# Side-chain replacements at a nanobody interface with RelE

## The target surface

A surface that mixes exposed hydrophobic groups with charged ones poses a chemical problem: a binder must cover the former without depriving the latter of water or polar partners. The site considered here, on the addiction module toxin RelE from the Microgenomates group, presents this mixture across helices and an adjoining strand.

Target sequence: MFKYEFTSKSLKQLRKLDRNIQFKIINKLDEICSHEKLSANANIEHLTNFKIGEYRTRIGNYRIIFDLENDTLVILKVGHRKDVYK

Starting nanobody sequence: QVQLVESGGGLVQAGGSLRLSCAASGFTYKNRIYHWYRQAPGKEREWVAAIIVRFDITHYADSVKGRFTISRDNAKNTVYLQMNSLKPEDTAVYYCNVELGPGGKGRYNYWGQGTQVTVSS

All structures and outcomes are inferred from computational prediction rather than measured. Numbering is sequential along each chain and follows no antibody scheme. Each variant is made from, and compared with, the running best, initially the starting nanobody.

## CDR1 and CDR2 against the target helices

The first variant carries Ile33→Lys in CDR1, where isoleucine rests against target Phe23 and Ile26. The model expects binding to fall sharply. No reliable pose emerges, plausibly because a charge is costly to bury against these hydrophobic residues.

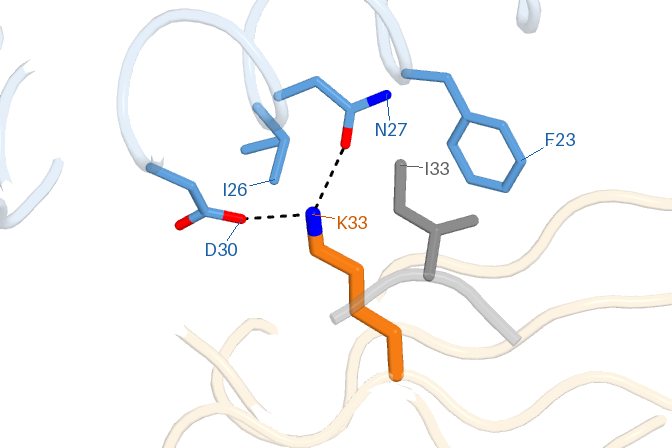
Ile33→Lys beside target Phe23, Ile26, Asn27 and Asp30, with the old side chain gray, the new one orange and target residues blue. Throughout, dashed lines are the polar contacts of just the one model drawn; the text goes by what most predictions agree on, which may be fewer bonds.

His59→Asp replaces a CDR2 histidine that lies against target Arg19 and Phe23 and hydrogen-bonds to Gln22. Computationally, this variant binds far less favorably than the running best. Its placement is uncertain. Although aspartate complements the arginine's charge, it probably lacks the ring's reach and packing surface.

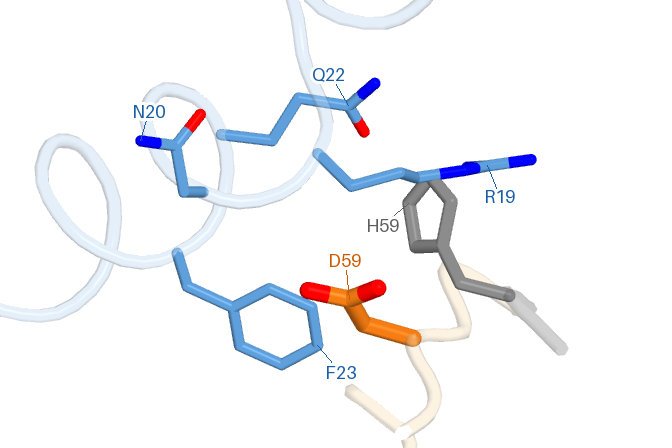
His59→Asp with target Arg19, Asn20, Gln22 and Phe23.

Phe55→Pro alters a residue that nestles among target Tyr4, Phe6, Leu11 and Ile26 while its backbone hydrogen-bonds to target Arg15. Predicted binding trails that of the running best. The complex is poorly defined; proline likely underfills the hydrophobic patch and may distort the loop.

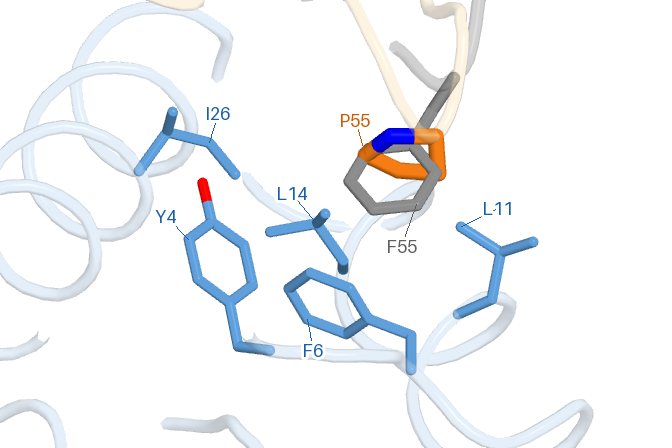
Phe55→Pro with target Tyr4, Phe6, Leu11, Leu14 and Ile26.

His59→Leu puts an aliphatic group in place of the ring contacting target Arg19, Gln22 and Phe23. Introducing it greatly decreases predicted affinity. No dependable pose results, suggesting that hydrophobic bulk cannot substitute for histidine's flat shape and hydrogen bond.

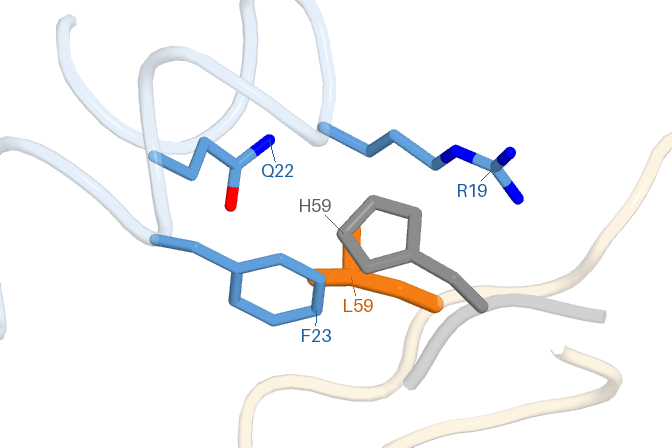
His59→Leu with target Arg19, Gln22 and Phe23.

Ile57→Gln changes the CDR2 residue lying along target Arg15. The variant is predicted to associate much less readily than the running best. It has no well-defined position, perhaps because a flexible amide covers the arginine's aliphatic stem less well than isoleucine does.

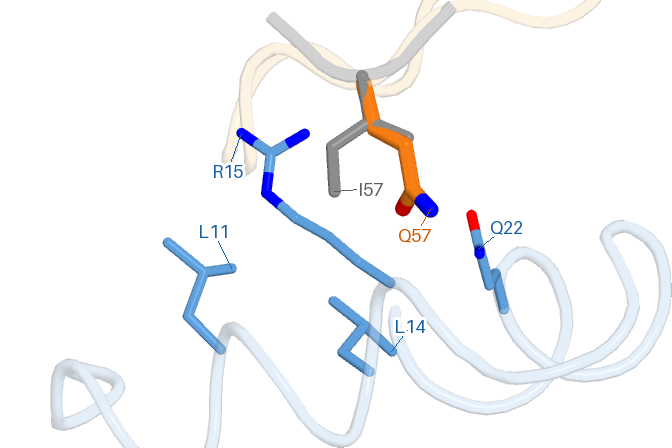
Ile57→Gln, superposed on the earlier pose, with target Leu11, Leu14, Arg15 and Gln22.

Phe55→Leu/Ile57→Met changes both the ring on the hydrophobic patch around target Phe6 and the side chain against target Arg15. Per the model, binding moves downward. The pose is unresolved. Retaining hydrophobicity appears insufficient without the original shapes, although the two effects cannot be separated.

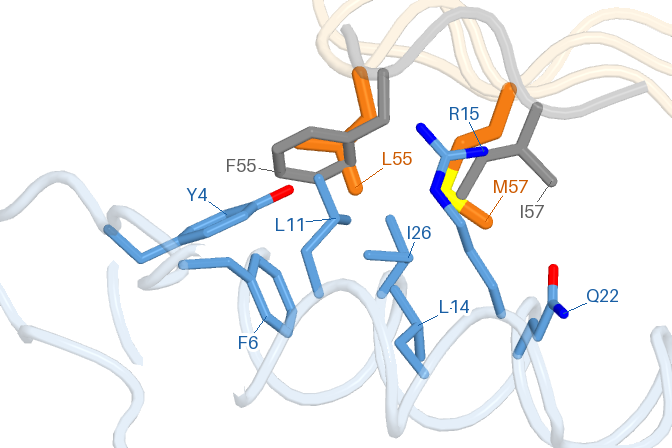
Phe55→Leu/Ile57→Met with target Tyr4, Phe6, Leu11, Arg15 and Ile26.

Ile33→Val shortens by one carbon the side chain facing target Phe23 and Ile26. The model expects binding to rise, and this variant becomes the running best. Valine keeps those contacts, while binder Arg107 gains packing against target Asn27 and a hydrogen bond to its backbone, and binder Phe55 loses contact with target Ile26. A smaller group that remains nonpolar may let the binder settle more favorably.

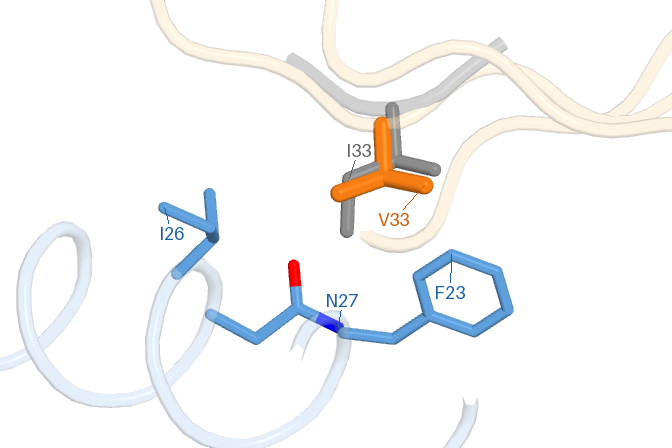
Ile33→Val with target Phe23, Ile26 and Asn27.

## CDR3 and the CDR2 loop

Glu99→Ile/Gly101→Thr alters CDR3, where the glutamate hydrogen-bonds to target Asn27 and the glycine grazes target Ser34. Computationally, this binder compares favorably with the running best, and both replacements are carried forward. Ile99 only brushes target Asn27, Thr101 meets target Glu31, and framework Trp47 gains contact with target Phe23. Binder Arg107 gives up its interactions with Asn27. The added packing may outweigh the lost hydrogen bonds, but neither replacement can be credited alone.

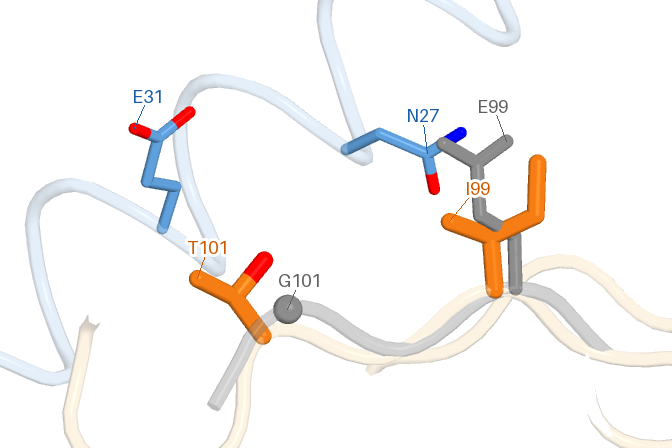
Glu99→Ile/Gly101→Thr with target Asn27 and Glu31.

Phe55→Arg/Ile57→Phe replaces the ring touching target Tyr4, Phe6 and Leu11 and the isoleucine beside target Arg15. Modelled binding falls far behind that of the running best. No credible pose is found, which could reflect charge in the hydrophobic patch, crowding at binder position 57, or both.

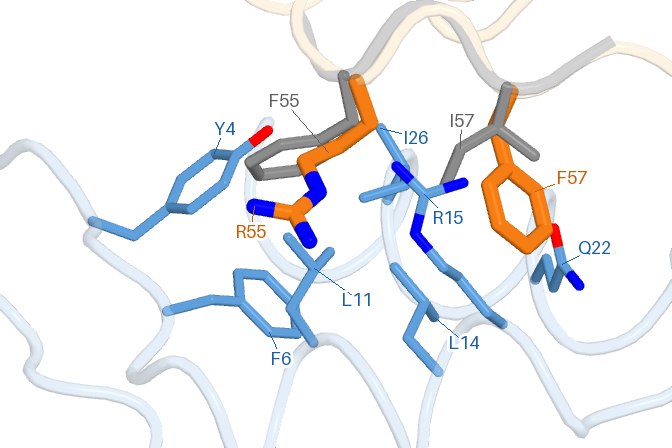
Phe55→Arg/Ile57→Phe, superposed on the earlier pose, with target Tyr4, Phe6, Leu11, Arg15 and Ile26.

Gly103→Arg adds a long cationic side chain at a CDR3 position with no persistent target contact. Introducing it leaves predicted affinity about unchanged, and it is not retained. The arginine merely skims target Ser34 and probably remains mostly in solvent.

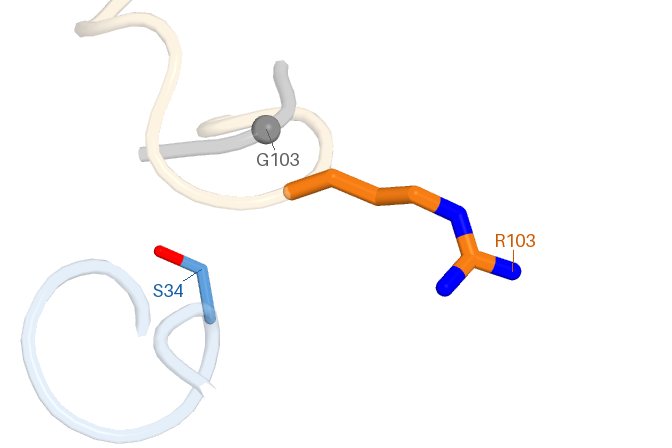
Gly103→Arg with target Ser34.

Arg54→Ala truncates a CDR2 residue that lies against target Tyr4, hydrogen-bonds to its backbone and forms a salt bridge with target Glu5. The variant is expected to associate far less readily than the running best. Its pose is indeterminate, consistent with the loss of an anchor on the target strand.

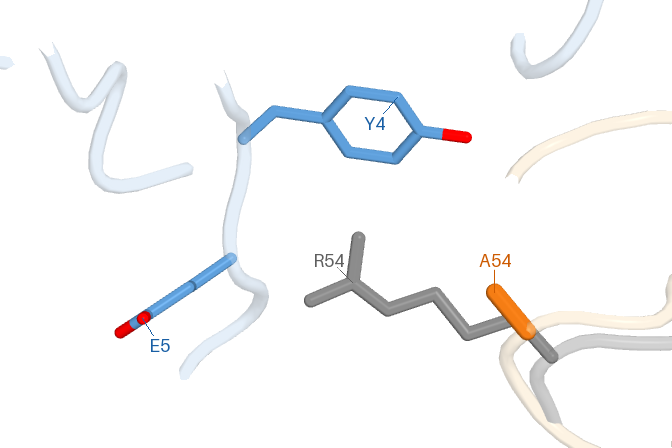
Arg54→Ala with target Tyr4 and Glu5.

Ile52→Trp enlarges a side chain seated on target Phe23 and Ile26. Per the model, binding moves steeply downward. The binder cannot be placed reliably, and the indole is probably too large for this space.

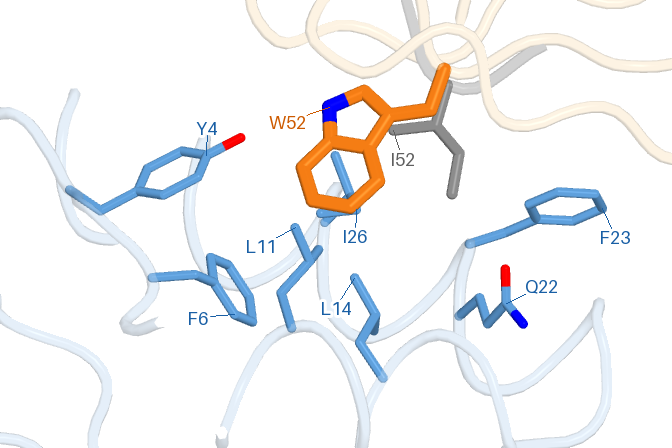
Ile52→Trp, superposed on the earlier pose, with target residues including Phe6, Gln22, Phe23 and Ile26.

## The polar rim and the core beside it

Asn31→Arg/His59→Gln changes a CDR1 asparagine in marginal contact with target Tyr4, Ile26 and Asp30, together with the histidine at target Arg19, Gln22 and Phe23. The model expects binding to fall markedly. No trustworthy pose remains. Losing histidine could suffice, given the earlier replacements there, but Arg31 may also contribute.

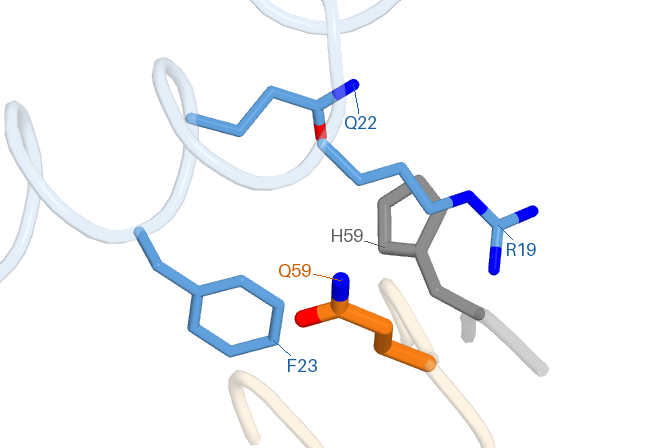
His59→Gln with target Arg19, Gln22 and Phe23.

Asn31→Ile alone makes nonpolar the residue that grazes target Tyr4, Ile26 and Asp30. Computationally, the variant binds much less favorably than the running best. Ile31 makes no lasting contact; binder Arg32 gains packing against target Asp30, while binder Arg107 loses a salt bridge to target Glu31. These changes do not readily explain so large an effect, and asparagine may help shape the loop.

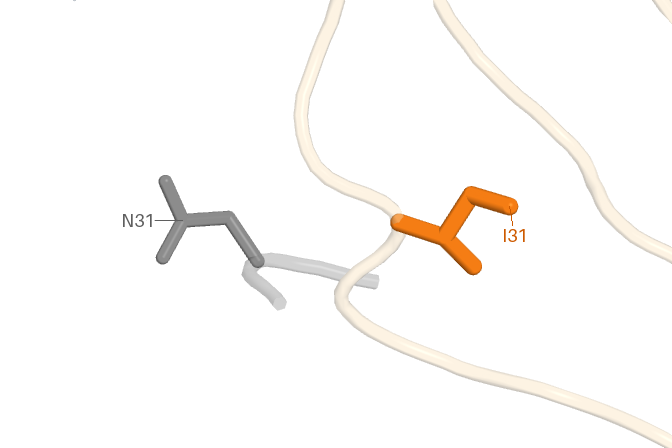
Asn31→Ile, with the earlier binder superposed on the new pose and no target residue near enough to draw.

Ile99→Gln/Arg107→Pro replaces a residue lightly touching target Asn27 and the arginine paired with target Glu31. Predicted binding resembles that of the running best, which stays in place. Gln99 hydrogen-bonds to Asn27, whereas Pro107 has no stable partner. Binder Trp47 loses contact with target Phe23, and binder Phe55 loses its backbone hydrogen bond to target Arg15. The gain may offset the losses, or these contacts may matter little.

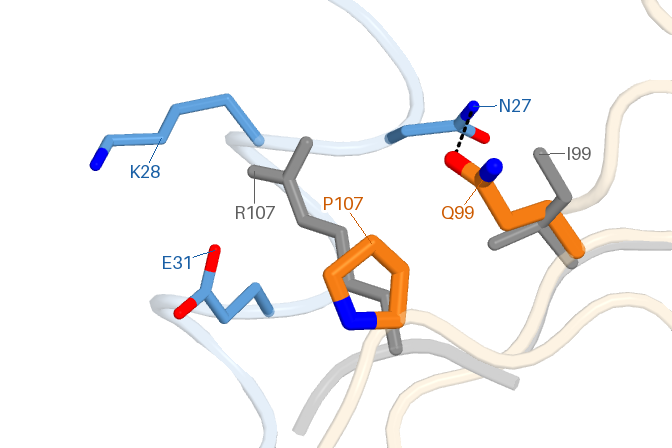
Ile99→Gln/Arg107→Pro with target Asn27, Lys28 and Glu31.

Ile52→Leu moves the branch point of the side chain on target Phe23 and Ile26. Introducing it strongly decreases computed affinity. The bound arrangement is uncertain. Since leucine matches isoleucine in size, this result and the tryptophan result together suggest a need for a particular shape.

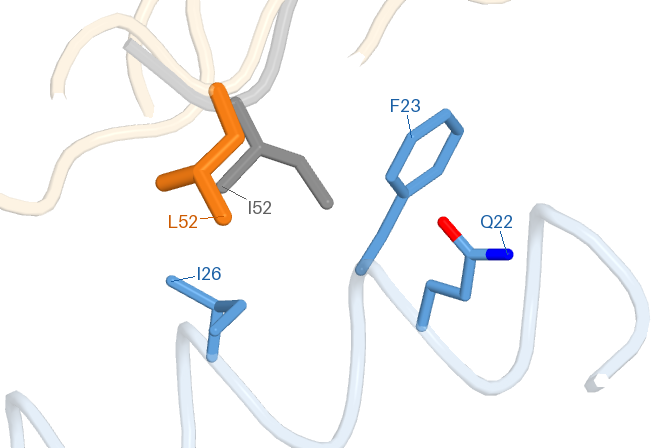
Ile52→Leu, superposed on the earlier pose, with target Gln22, Phe23 and Ile26.

Arg32→Lys/Ile57→Pro changes the CDR1 salt-bridge partner of target Asp30 and the isoleucine along target Arg15. The variant is predicted to associate far less readily than the running best. It yields no convincing pose. Proline may disturb both backbone and packing, although this pair alone cannot assign the cause.

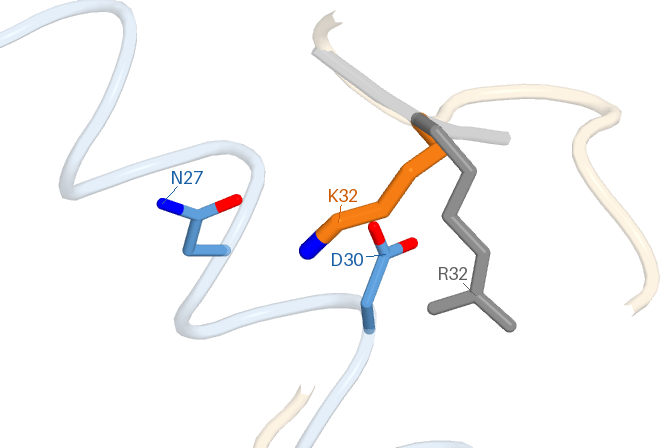
Arg32→Lys in the double variant, superposed on the earlier pose, with target Asn27 and Asp30.

Arg32→Lys by itself exchanges the cation paired with target Asp30. Per the model, binding moves upward, and the variant becomes the running best. Lys32 keeps the salt bridge and also lies against Asp30, while binder Asn31 gains packing with target Tyr4. Lysine may fit this edge more closely, and its benefit implicates Pro57 in the preceding loss.

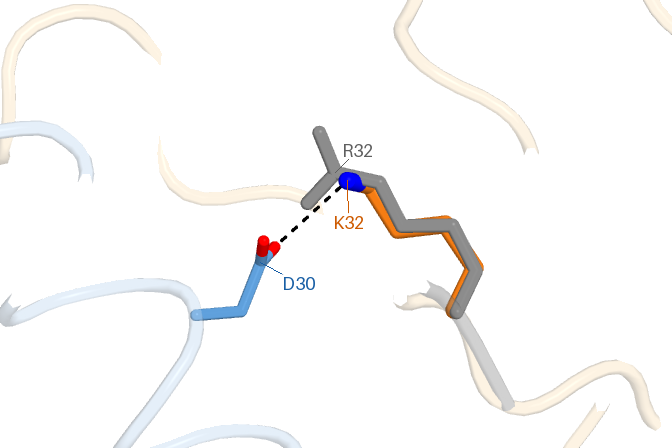
Arg32→Lys with target Asp30.

Arg54→Asn substitutes a short neutral amide for the arginine engaging target Tyr4 and Glu5. The model expects binding to fall. Asn54 holds no consistent target contact, and binder Ile52 parts from target Phe23. New hydrogen bonds from the backbones of binder Asn31 and Thr101 to target Tyr4 and Ser34, respectively, apparently do not compensate. Like alanine, asparagine probably lacks the necessary reach and charge.

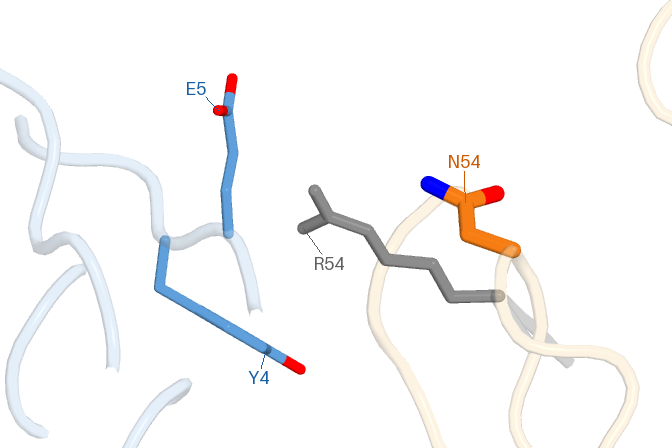
Arg54→Asn with target Tyr4 and Glu5.

## The interface as a whole

The best design carries Arg32→Lys/Ile33→Val/Glu99→Ile/Gly101→Thr. It is predicted to bind far better than the starting nanobody, and its interface is modelled with confidence.

Final sequence: QVQLVESGGGLVQAGGSLRLSCAASGFTYKNKVYHWYRQAPGKEREWVAAIIVRFDITHYADSVKGRFTISRDNAKNTVYLQMNSLKPEDTAVYYCNVILTPGGKGRYNYWGQGTQVTVSS

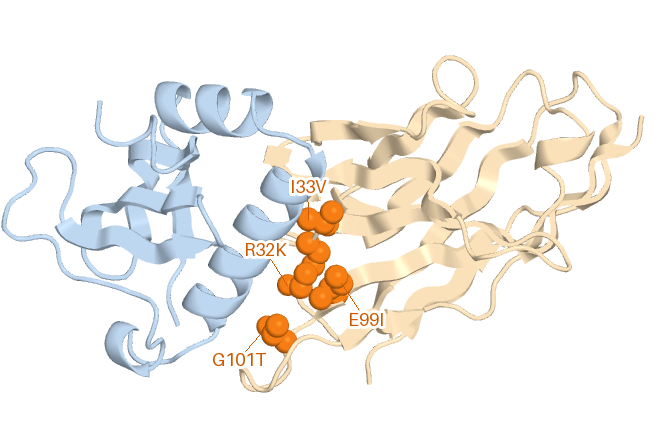
The final complex, with the target pale blue, the binder pale orange and side chains that differ from the start as orange spheres.

The predictions favor a closely fitted hydrophobic center. Binder Val33 and Ile52, both β-branched, cover target Phe23 and Ile26, and an aromatic Phe55 spans the patch around target Tyr4, Phe6 and Leu11. Binder Ile57 is preferred against target Arg15, and binder His59 combines packing with a hydrogen bond to target Gln22. Binder His35, Trp47 and Ala50 also make contact, but their preferences are untested.

At the rim, the predictions favor cations that reach the target's carboxylates, with binder Arg54 at target Glu5 and binder Lys32 at target Asp30, along with asparagine at binder position 31. CDR3 appears more tolerant and benefits from Ile99 and Thr101 as a pair. The predictions disfavor charge in the hydrophobic center, proline at binder positions 55 and 57, shortening Arg54 and replacing His59. In the core, even an exchange as conservative as Ile52→Leu can carry a large predicted cost.